# Antibody Fv mutants against a bacterial thioredoxin-like fold domain-containing protein

Target, a thioredoxin-like fold domain-containing protein from Bacteria: MIKVTLIRPDGCGHCKAVKNTLEDMKAEYPDIVVEEVDMVTKEGQEMVQKYGIMSSPGILINDEFFSMGGATKDQLKEKFDSLK

Starting antibody Fv (H: heavy chain, L: light chain, each numbered sequentially): VH: EVQLVESGGGLVQPGGSLRLSCAASGFTFNNPFMHWVRQAPGKGLEWVASISLRNGRTSYADSVKGRFTISADTSKNTAYLQMNSLRAEDTAVYYCARLDGKRVFIFGLAYWGQGTLVTVSS VL: DIQMTQSPSSLSASVGDRVTITCRASQSIGDDLAWYQQKPGKAPKLLIYSATKLQSGVPSRFSGSRSGTDFTLTISSLQPEDFATYYCQQNYGGPWTFGQGTKVEIK

Predicted starting complex, target first:
């Protein structure tokens, strides 16, 4: 299972782009699970501080910091392949 | 009393180096981020770099990547900006700033230091 | 990068006037916009955060609003101490960017 957590504000355009990319990748990686965490909640703020997130969205893969501000398909593919 | 105090500014030749410091005091430390913002004489504001004091994660403006390094000494509650390969366009007042301690980066920069002037001229 | 286009670059106004300053983002940034006031020789002072929320200690004559990617700072009745330069800033994504500033001068 590949768990992707998006820590994001409402109305996050970069988040939409990342979600679309992840949806397209489900054909090759069918075990992707996407969670979203609202950045303004207590949980979201603790994650922002814990992981040092300074750009929207914060992206975790299997509960480890992966990137912030977005991610390309190639970056995601490289990471997902390393988990196989 | 919440205070941010910058130091380390001065006159330097192009290609030279300087290290700025930002000492923070009076904070409750529920917001771990510190930021550098600069302002060229007669010009607007430009974000430069940020660091998390909690885990050391950094972020840089494209204009300074590869030349500037932000770091921190958490035992002194101090952030540093090492500026290498300085150029004339780096001439500015450099401010350190922090968000309101209630929430991270969805709020504005509520706390600012007095600024320290860096002049890069031949 | 997200560009913040601020207008006007300067304006002249009298004490008591209603003043409006606008800022347009080059893409959607939600409500992740702040407004600052800066007087000569001083650091910026935060006025408005999250597009519409008044920072503690800031007079209620200051307000912010948003319509899509257009943001407005309003001073409902200009006071002598409000003559300054005003900046908007998006803090949605890195690099964080500021508008070029609006200088408010006494007429």
């Amino acid at each position: 299972m590949i768990k992707v957590t998006l820590i994001r504000p409402d109305g996050c355009g970069h988040c939409k782009a990342v979600k679309n990319t992840l949806e397209d990748m489900k054909a090759e990686y069918p075990d992707i699970v996407v969670e979203e965490v609202d950045m303004v909640t207590k949980e979201g703020q603790e994650m922002v501080q814990k992981y040092g997130i300074m750009s929207s969205p914060g992206i975790l893969i299997n509960d480890e910091f992966f990137s912030m501000g977005g991610a390309t398909k190639d970056q995601l593919k490289e990471k997902f392949d390393s988990l196989k | 009393e919440v205070q941010l105090v910058e130091s380390g500014g001065g006159l330097v030749q192009p290609g030279g180096s300087l290290r700025l410091s930002c000492a923070a005091s009076g904070f409750t430390f529920n917001n771990p981020f510190m930021h550098w913002v600069r302002q060229a004489p007669g010009k607007g504001l430009e974000w430069v770099a940020s660091i998390s004091l909690r885990n050391g994660r950094t972020s840089y403006a494209d204009s300074v990547k590869g030349r500037f390094t932000i770091s921190a000494d958490t035992s002194k509650n101090t952030a540093y900006l090492q500026m290498n390969s300085l150029r004339a366009e780096d001439t500015a007042v450099y401010y350190c700033a922090r968000l309101d301690g209630k929430r991270v980066f969805i709020f504005g920069l509520a706390y600012w230091g007095q600024g320290t002037l860096v002049t890069v001229s031949s | 990068d997200i560009q913040m286009t601020q207008s006007p670059s300067s304006l002249s106004a009298s004490v008591g006037d209603r003043v409006t300053i606008t800022c347009r983002a080059s893409q959607s940034i939600g409500d992740d916009l702040a407004w600052y006031q800066q007087k000569p020789g001083k650091a910026p002072k935060l006025l408005i955060y999250s597009a519409t929320k008044l920072q503690s200690g800031v007079p209620s004559r200051f307000s912010g609003s948003r319509s899509g990617t257009d943001f407005t700072l309003t001073i409902s009745s200009l006071q002598p101490e409000d003559f300054a330069t005003y900046y908007c800033q998006q803090n949605y994504g890195g690099p964080w960017t500021f508008g070029q500033g609006t200088k408010v001068e006494i007429k």

Structures and binding changes alike were computed; no experiment has confirmed which way any substitution moved binding.

1. This mutant combined H:N30H and H:F33I in CDR-H1 with L:W96V in CDR-L3. If I had to sum it up in a word, the prediction would make it worse. H:N30 had made a backbone H-bond to target Q49, H:F33 had packed against target V48, G52 and M54, and L:W96 had only grazed M54. The mutant's pose was too uncertain to show what replaced them. Isoleucine is nonpolar but lacks phenylalanine's aromatic ring, which may have mattered on that surface. The three effects can't be separated, and none was kept.

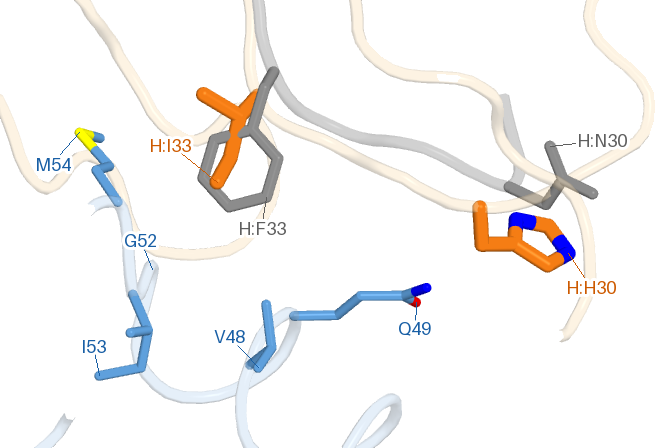
Close-up of H:F33I and H:N30H near target V48, Q49, G52, I53 and M54, with old side chains in gray, new ones in orange and the target's residues in blue. Here and below, any dashes link polar atoms that lie close in one sampled model; some don't hold up in repeat predictions, and the text doesn't count them.

2. The next substitution was H:S50I, in CDR-H2. According to the prediction, it made the binder about as good at holding the target as before. H:S50 had lain at the edge of target M54, while H:I50 packed against it, two nonpolar side chains together. L:Y92 also gained packing on target S56, but H:S59 lost its packing on M54. That trade may be why nothing moved overall. The best design so far kept its serine.

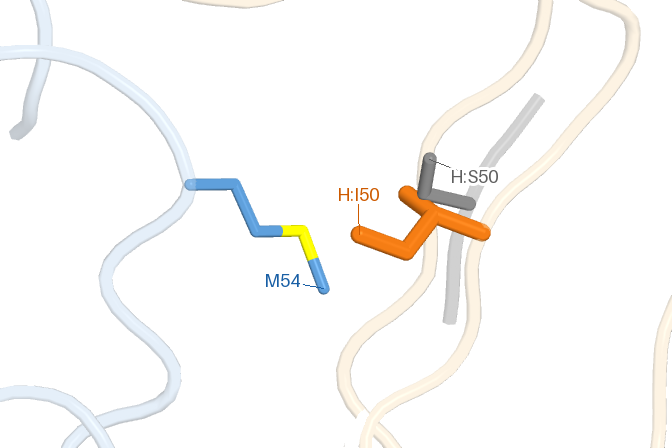
Close-up of H:S50I beside target M54.

3. H:F33G (CDR-H1), H:N55Y (CDR-H2) and L:G93R (CDR-L3) were tried together. The mutant was annotated as strongly affinity-lowering, by prediction. H:F33 had packed on target V48, G52 and M54, and the side chain of H:N55 had made H-bonds to the backbone of target K50 and Y51. L:G93 had merely brushed S55. No trustworthy pose came out, so the new contacts are unknown. Glycine has no side chain to pack with, which probably contributed, but the shares of the three can't be told apart. The best design so far stood.

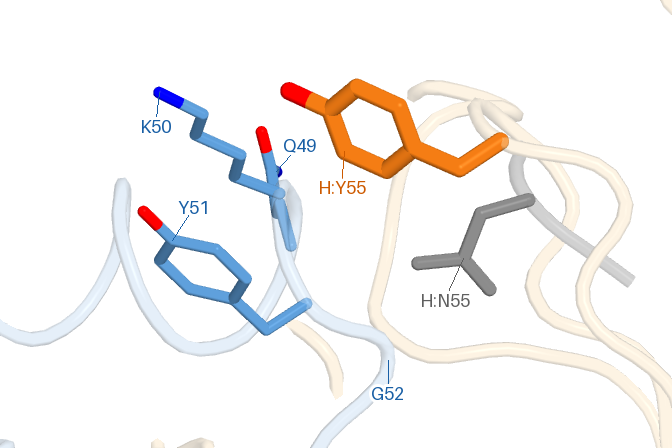
Close-up of H:N55Y near target Q49, K50, Y51 and G52.

4. H:I51V trimmed a CDR-H2 side chain slightly. If I had to sum it up in a word, it'd be neutral, as predicted. Both H:I51 and H:V51 made only marginal contact with target M54. Valine is nearly as large and just as nonpolar, so little change is unsurprising. The isoleucine stayed in the best design so far.

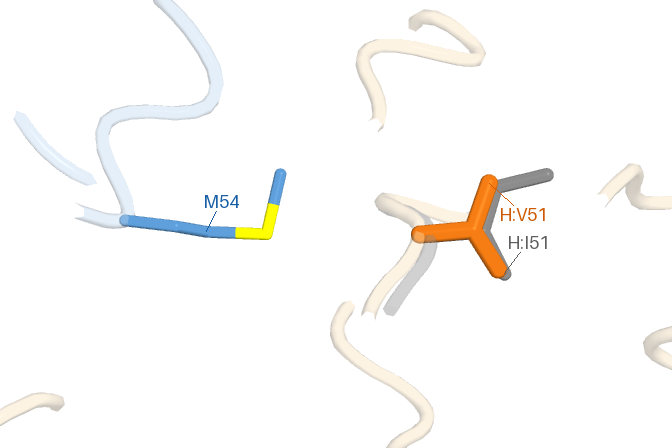
Close-up of H:I51V beside target M54.

5. H:R54Y in CDR-H2 was paired with L:Y92F in CDR-L3. According to the prediction, the pair made the binder far worse at holding the target. H:R54 had formed a salt bridge with target E46 and packed on Q49 and K50. L:Y92 had packed on C12, its side chain making H-bonds to the backbone of G13 and H14. The mutant's own pose was unreliable. Losing the positive charge opposite E46 is a plausible reason, since tyrosine can't replace it. What L:Y92F added to the loss is unknown, and neither substitution was kept.

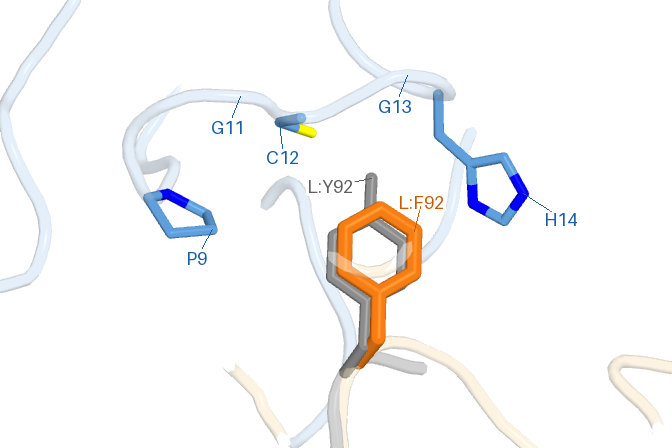
Close-up of L:Y92F, laid onto the earlier design's pose, near target P9, G11, C12, G13 and H14.

6. H:S52K put a lysine into CDR-H2. This mutant was annotated as strongly affinity-lowering, again by prediction. H:S52 had only skimmed target G52, so no large contact was given up. Lysine is much longer than serine and carries a charge, and the likeliest reading is that this spot had no place for it. With no dependable pose, that remains a guess. The serine was retained.

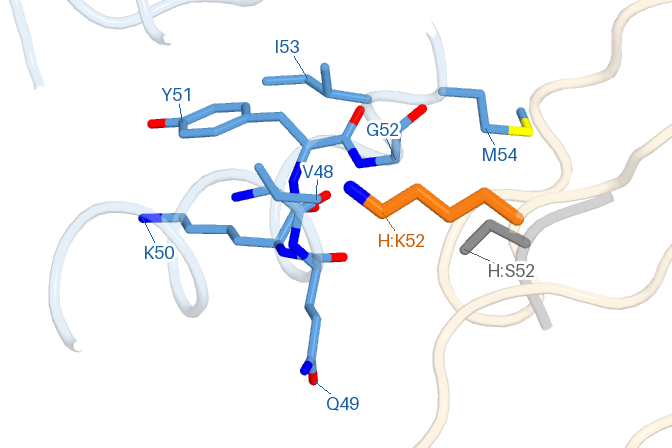
Close-up of H:S52K, laid onto the earlier design's pose, near target V48, Q49, K50, Y51, G52, I53 and M54.

7. H:F105N, in CDR-H3, came with L:G94K, in CDR-L3. If I had to sum up the mutant in a word, it'd be worse, according to the model. Position H:105 had no lasting target contact before or after. At L:94, glycine's backbone H-bond to target S55 gave way to lysine packing on M54. Swapping that H-bond for a charged side chain against a nonpolar methionine may have cost binding, though H:F105N could have contributed too. Neither substitution went forward.

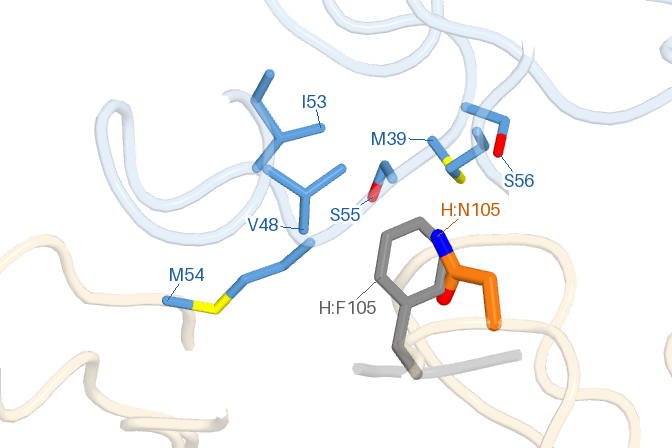
Close-up of H:F105N near target M39, V48, I53, M54, S55 and S56.

8. H:I51P returned to CDR-H2, this time with proline. According to the prediction, it made the binder far worse at holding the target. H:I51 touched target M54 only lightly, so a lost contact hardly accounts for the size of the drop. Proline restricts the backbone and can't donate a backbone H-bond, so it may have disturbed the loop itself. The pose was too unsure to check this. The isoleucine stayed.

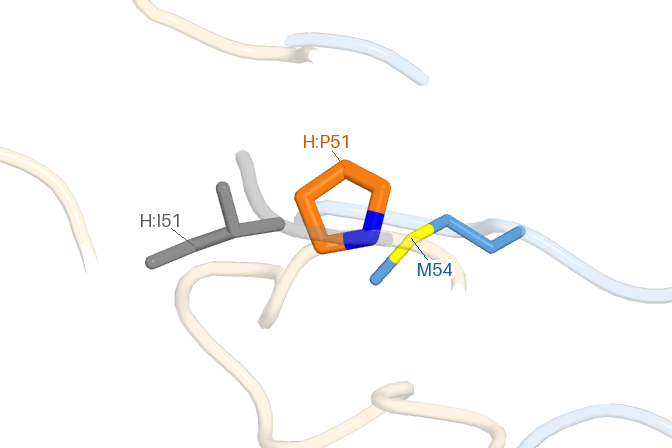
Close-up of H:I51P, laid onto the earlier design's pose, beside target M54.

9. H:S52N and H:T58I in CDR-H2 were joined by L:S28G in CDR-L1. The mutant was annotated as strongly affinity-lowering, a predicted effect. All three original residues had made slight contacts: H:S52 with target G52, H:T58 with M54 and M68, and L:S28 with G11. Those contacts don't explain so large a loss, and the mutant gave no reliable pose to help. No single substitution can be blamed. The best design so far remained as it was.

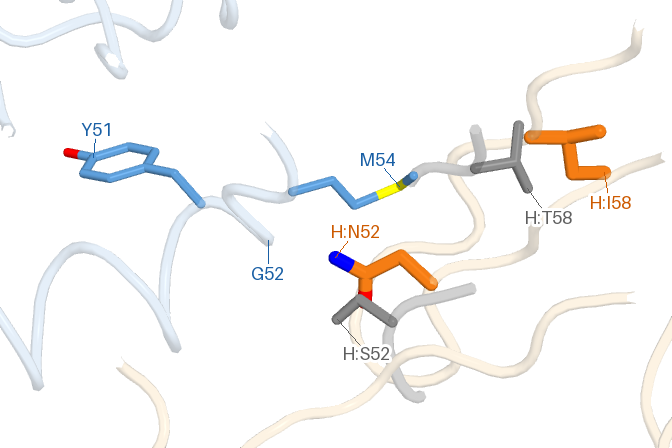
Close-up of H:S52N and H:T58I near target Y51, G52 and M54.

10. H:F105G tested the CDR-H3 phenylalanine alone. If I had to sum it up in a word, it'd be worse, and by a large margin in the prediction. H:F105 had no steady contact with the target, so direct contacts don't explain the result. Glycine removes the whole aromatic side chain and makes the backbone more flexible. The phenylalanine may therefore help hold the loop in shape, although the mutant's uncertain pose couldn't show it. H:F105 was kept.

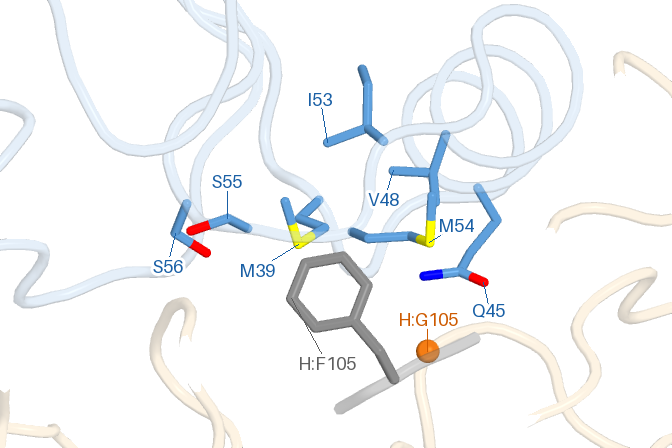
Close-up of H:F105G, laid onto the earlier design's pose, near target M39, Q45, V48, I53, M54, S55 and S56.

11. H:I106V in CDR-H3 was combined with L:D31Y in CDR-L1. According to the prediction, the pair made the binder better at holding the target. H:I106 had no steady target contact, while H:V106 packed on target V40, a nonpolar match that may have helped. L:31 showed no lasting contact as either aspartate or tyrosine. The gain can't be assigned to one substitution. Both were carried forward into the best design so far.

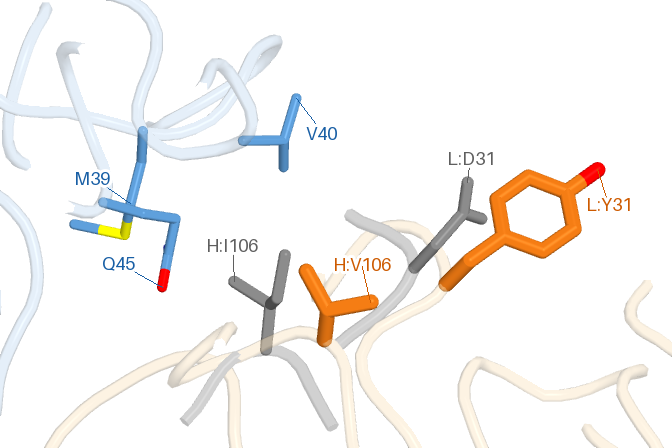
Close-up of H:I106V and L:D31Y near target M39, V40 and Q45.

12. H:K102S shortened another CDR-H3 side chain. It was annotated as affinity-preserving, with the prediction about level. The lysine's contact was a backbone H-bond to target Q49, and the serine made the same one. Because the backbone makes this bond, the side chain probably matters little here. L:Y92 did lose its side-chain H-bond to the backbone of G13, without a clear predicted cost. The lysine stayed.

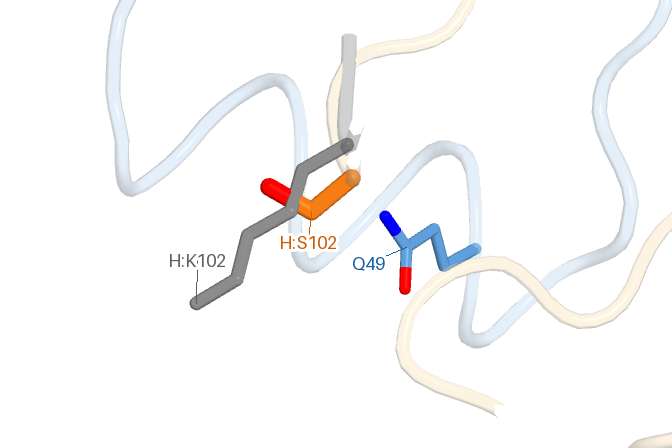
Close-up of H:K102S beside target Q49.

13. H:G101L (CDR-H3), L:D32M (CDR-L1) and L:G94T (CDR-L3) were introduced together. If I had to sum up the mutant in a word, it'd be better, by prediction. H:101 and L:32 had lacked steady contacts; H:L101 now packed on target Q49, and L:M32 on P9 and M39. L:T94 kept the backbone H-bond to S55, added one from its side chain, and packed on M54. H:S59 and H:F105 lost packing on M54 and M39. New nonpolar surface plausibly helped, but the credit can't be divided. All three joined the best design so far.

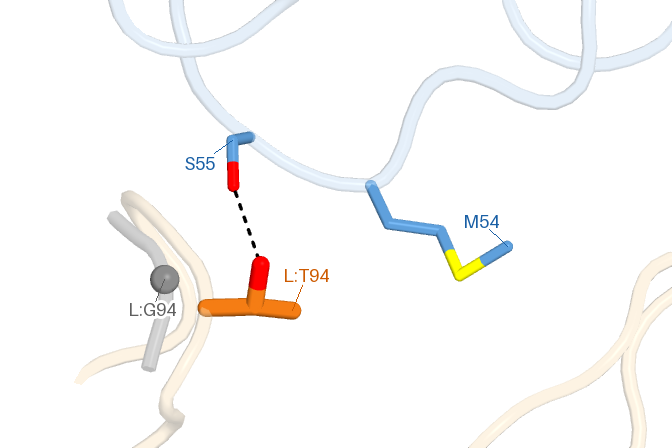
Close-up of L:G94T near target M54 and S55.

14. L:G93L gave CDR-L3 a nonpolar side chain next to the new threonine. According to the prediction, it made the binder better at holding the target. L:G93 had barely met target M54, S55 and S56, whereas L:L93 packed on H14 and G69. L:Y92 also regained its side-chain H-bond to the backbone of G13. Leucine's added nonpolar surface is the simplest explanation. As the only substitution, it earned the gain by itself and was carried forward.

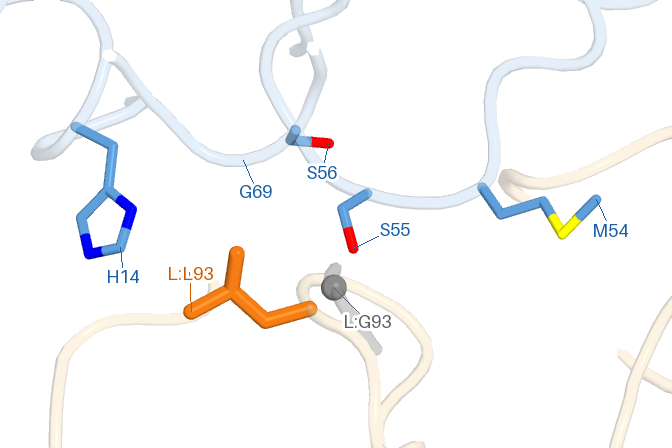
Close-up of L:G93L near target H14, M54, S55, S56 and G69.

15. H:L101F exchanged the recently added CDR-H3 leucine for phenylalanine. The mutant was annotated as affinity-preserving, the predicted change being negligible. H:L101 by now only grazed target Q49, and H:F101 had no steady contact at all. Elsewhere, H:R54 gained packing on Q49 and H:F105 a backbone H-bond to Q45. These gains may have offset the small loss. The leucine remained in the best design so far.

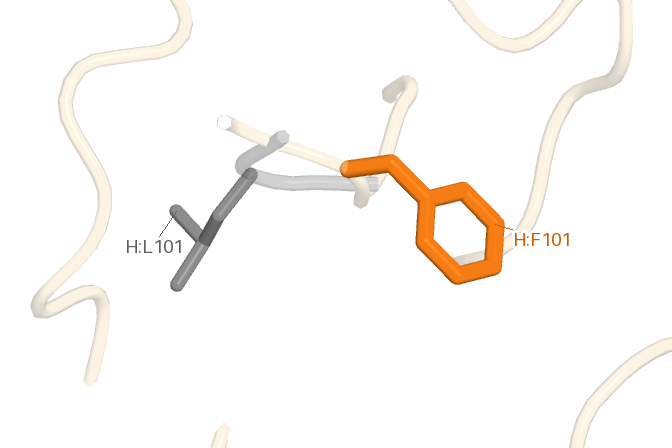
Close-up of H:L101F, with no target residue close enough to be drawn.

16. H:R57Y and H:T58K in CDR-H2 were grouped with H:V106S in CDR-H3. If I had to sum up the mutant in a word, it'd be worse, so the model predicted. H:R57 had made a side-chain H-bond to the backbone of target Y51 and packed on M54, F65 and M68; H:Y57 kept only M68. H:T58 and H:V106 lost slight contacts with M54 and Q45. H:F33 also gave up V48 and Q49 for I53, and H:N55 lost its H-bond to K50's backbone. The shorter reach of tyrosine may be part of the reason, but the set wasn't separated. None was kept.

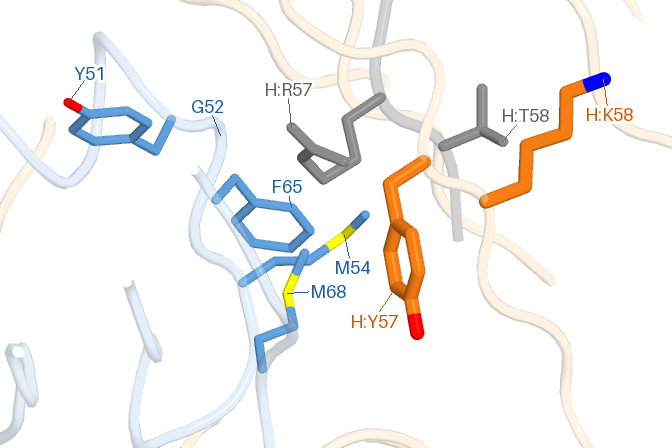
Close-up of H:R57Y and H:T58K near target Y51, G52, M54, F65 and M68.

17. H:N30D in CDR-H1 was paired with L:M32K in CDR-L1. According to the prediction, they made the binder worse at holding the target. Yet the contacts hardly moved: H:30 still brushed target Q49, L:32 still packed on P9, and H:F107 even gained packing on Q45. Both substitutions introduced a charge, and lysine suits nonpolar P9 less well than methionine, which may be part of it. The best design so far kept H:N30 and L:M32.

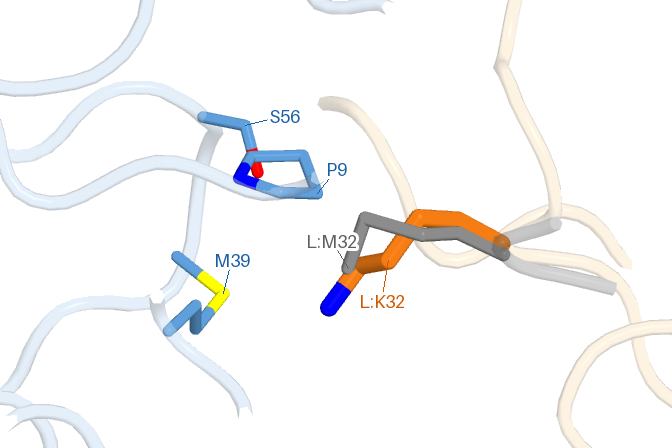
Close-up of L:M32K near target P9, M39 and S56.

18. L:Y92A cut a large CDR-L3 side chain down to a methyl group. The mutant was annotated as affinity-enhancing, by prediction. L:Y92 had packed on target P9, C12 and S56, with side-chain H-bonds to the backbone of G13 and H14. All that went, but backbone H-bonding to S56 stayed and gained a second bond. L:S28 and L:G30 gained backbone-to-backbone H-bonds with G13 and G11, and L:T94 packed on S55. The smaller alanine may have let the light chain settle closer. It was carried forward.

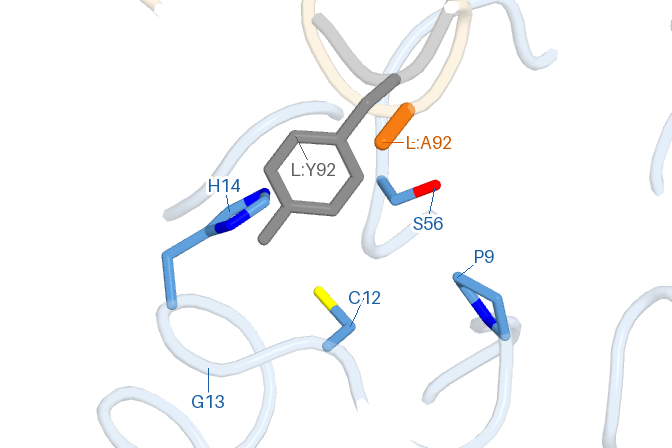
Close-up of L:Y92A near target P9, C12, G13, H14 and S56.

The last mutant was the best overall, predicted to bind far better than the start. It carried H:G101L, H:I106V, L:D31Y, L:D32M, L:Y92A, L:G93L and L:G94T.

Final design: VH: EVQLVESGGGLVQPGGSLRLSCAASGFTFNNPFMHWVRQAPGKGLEWVASISLRNGRTSYADSVKGRFTISADTSKNTAYLQMNSLRAEDTAVYYCARLDLKRVFVFGLAYWGQGTLVTVSS VL: DIQMTQSPSSLSASVGDRVTITCRASQSIGYMLAWYQQKPGKAPKLLIYSATKLQSGVPSRFSGSRSGTDFTLTISSLQPEDFATYYCQQNALTPWTFGQGTKVEIK

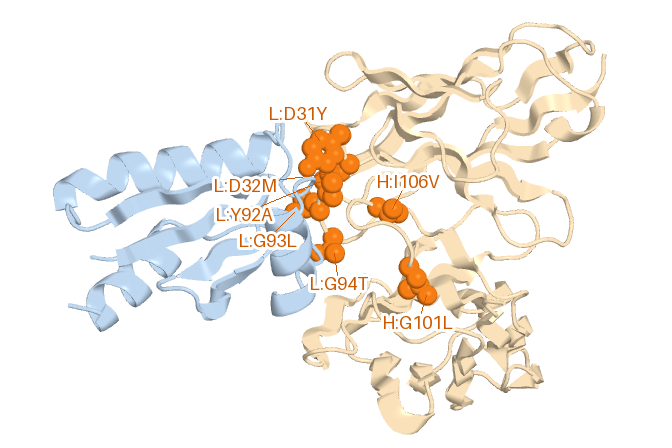
The whole final complex, with the target in pale blue, the binder in pale orange and the side chains that differ from the start as orange spheres.

## What this target wants from a binder

On the heavy chain, the predictions favor keeping an aromatic at H:F33 against target V48, Q49, G52 and M54, and H-bonding side chains at H:N55 and H:R57 for the backbone of K50 and Y51. Replacing these always lowered predicted binding, though only in combinations. H:R54 also seems worth keeping, with the same doubt. H:S52 should stay small, and H:51 tolerates valine but not proline. H:F105 is worth keeping despite few contacts of its own.

On the light chain, the predictions favor nonpolar or modest side chains over charged ones: leucine at L:93 against H14 and G69, threonine at L:94 by M54 and S55, and methionine at L:32 on P9. Arginine, lysine and lysine at these positions all appeared in losing mutants, each alongside other substitutions. L:Y31 ended up packing on P9 and V40 and H-bonding to D38, but its own share of the gain is unproven. At L:92, alanine was predicted to beat tyrosine in the later design, so a large side chain with many contacts isn't always best when backbone H-bonds to the S56 and G11 to G13 stretches can form instead.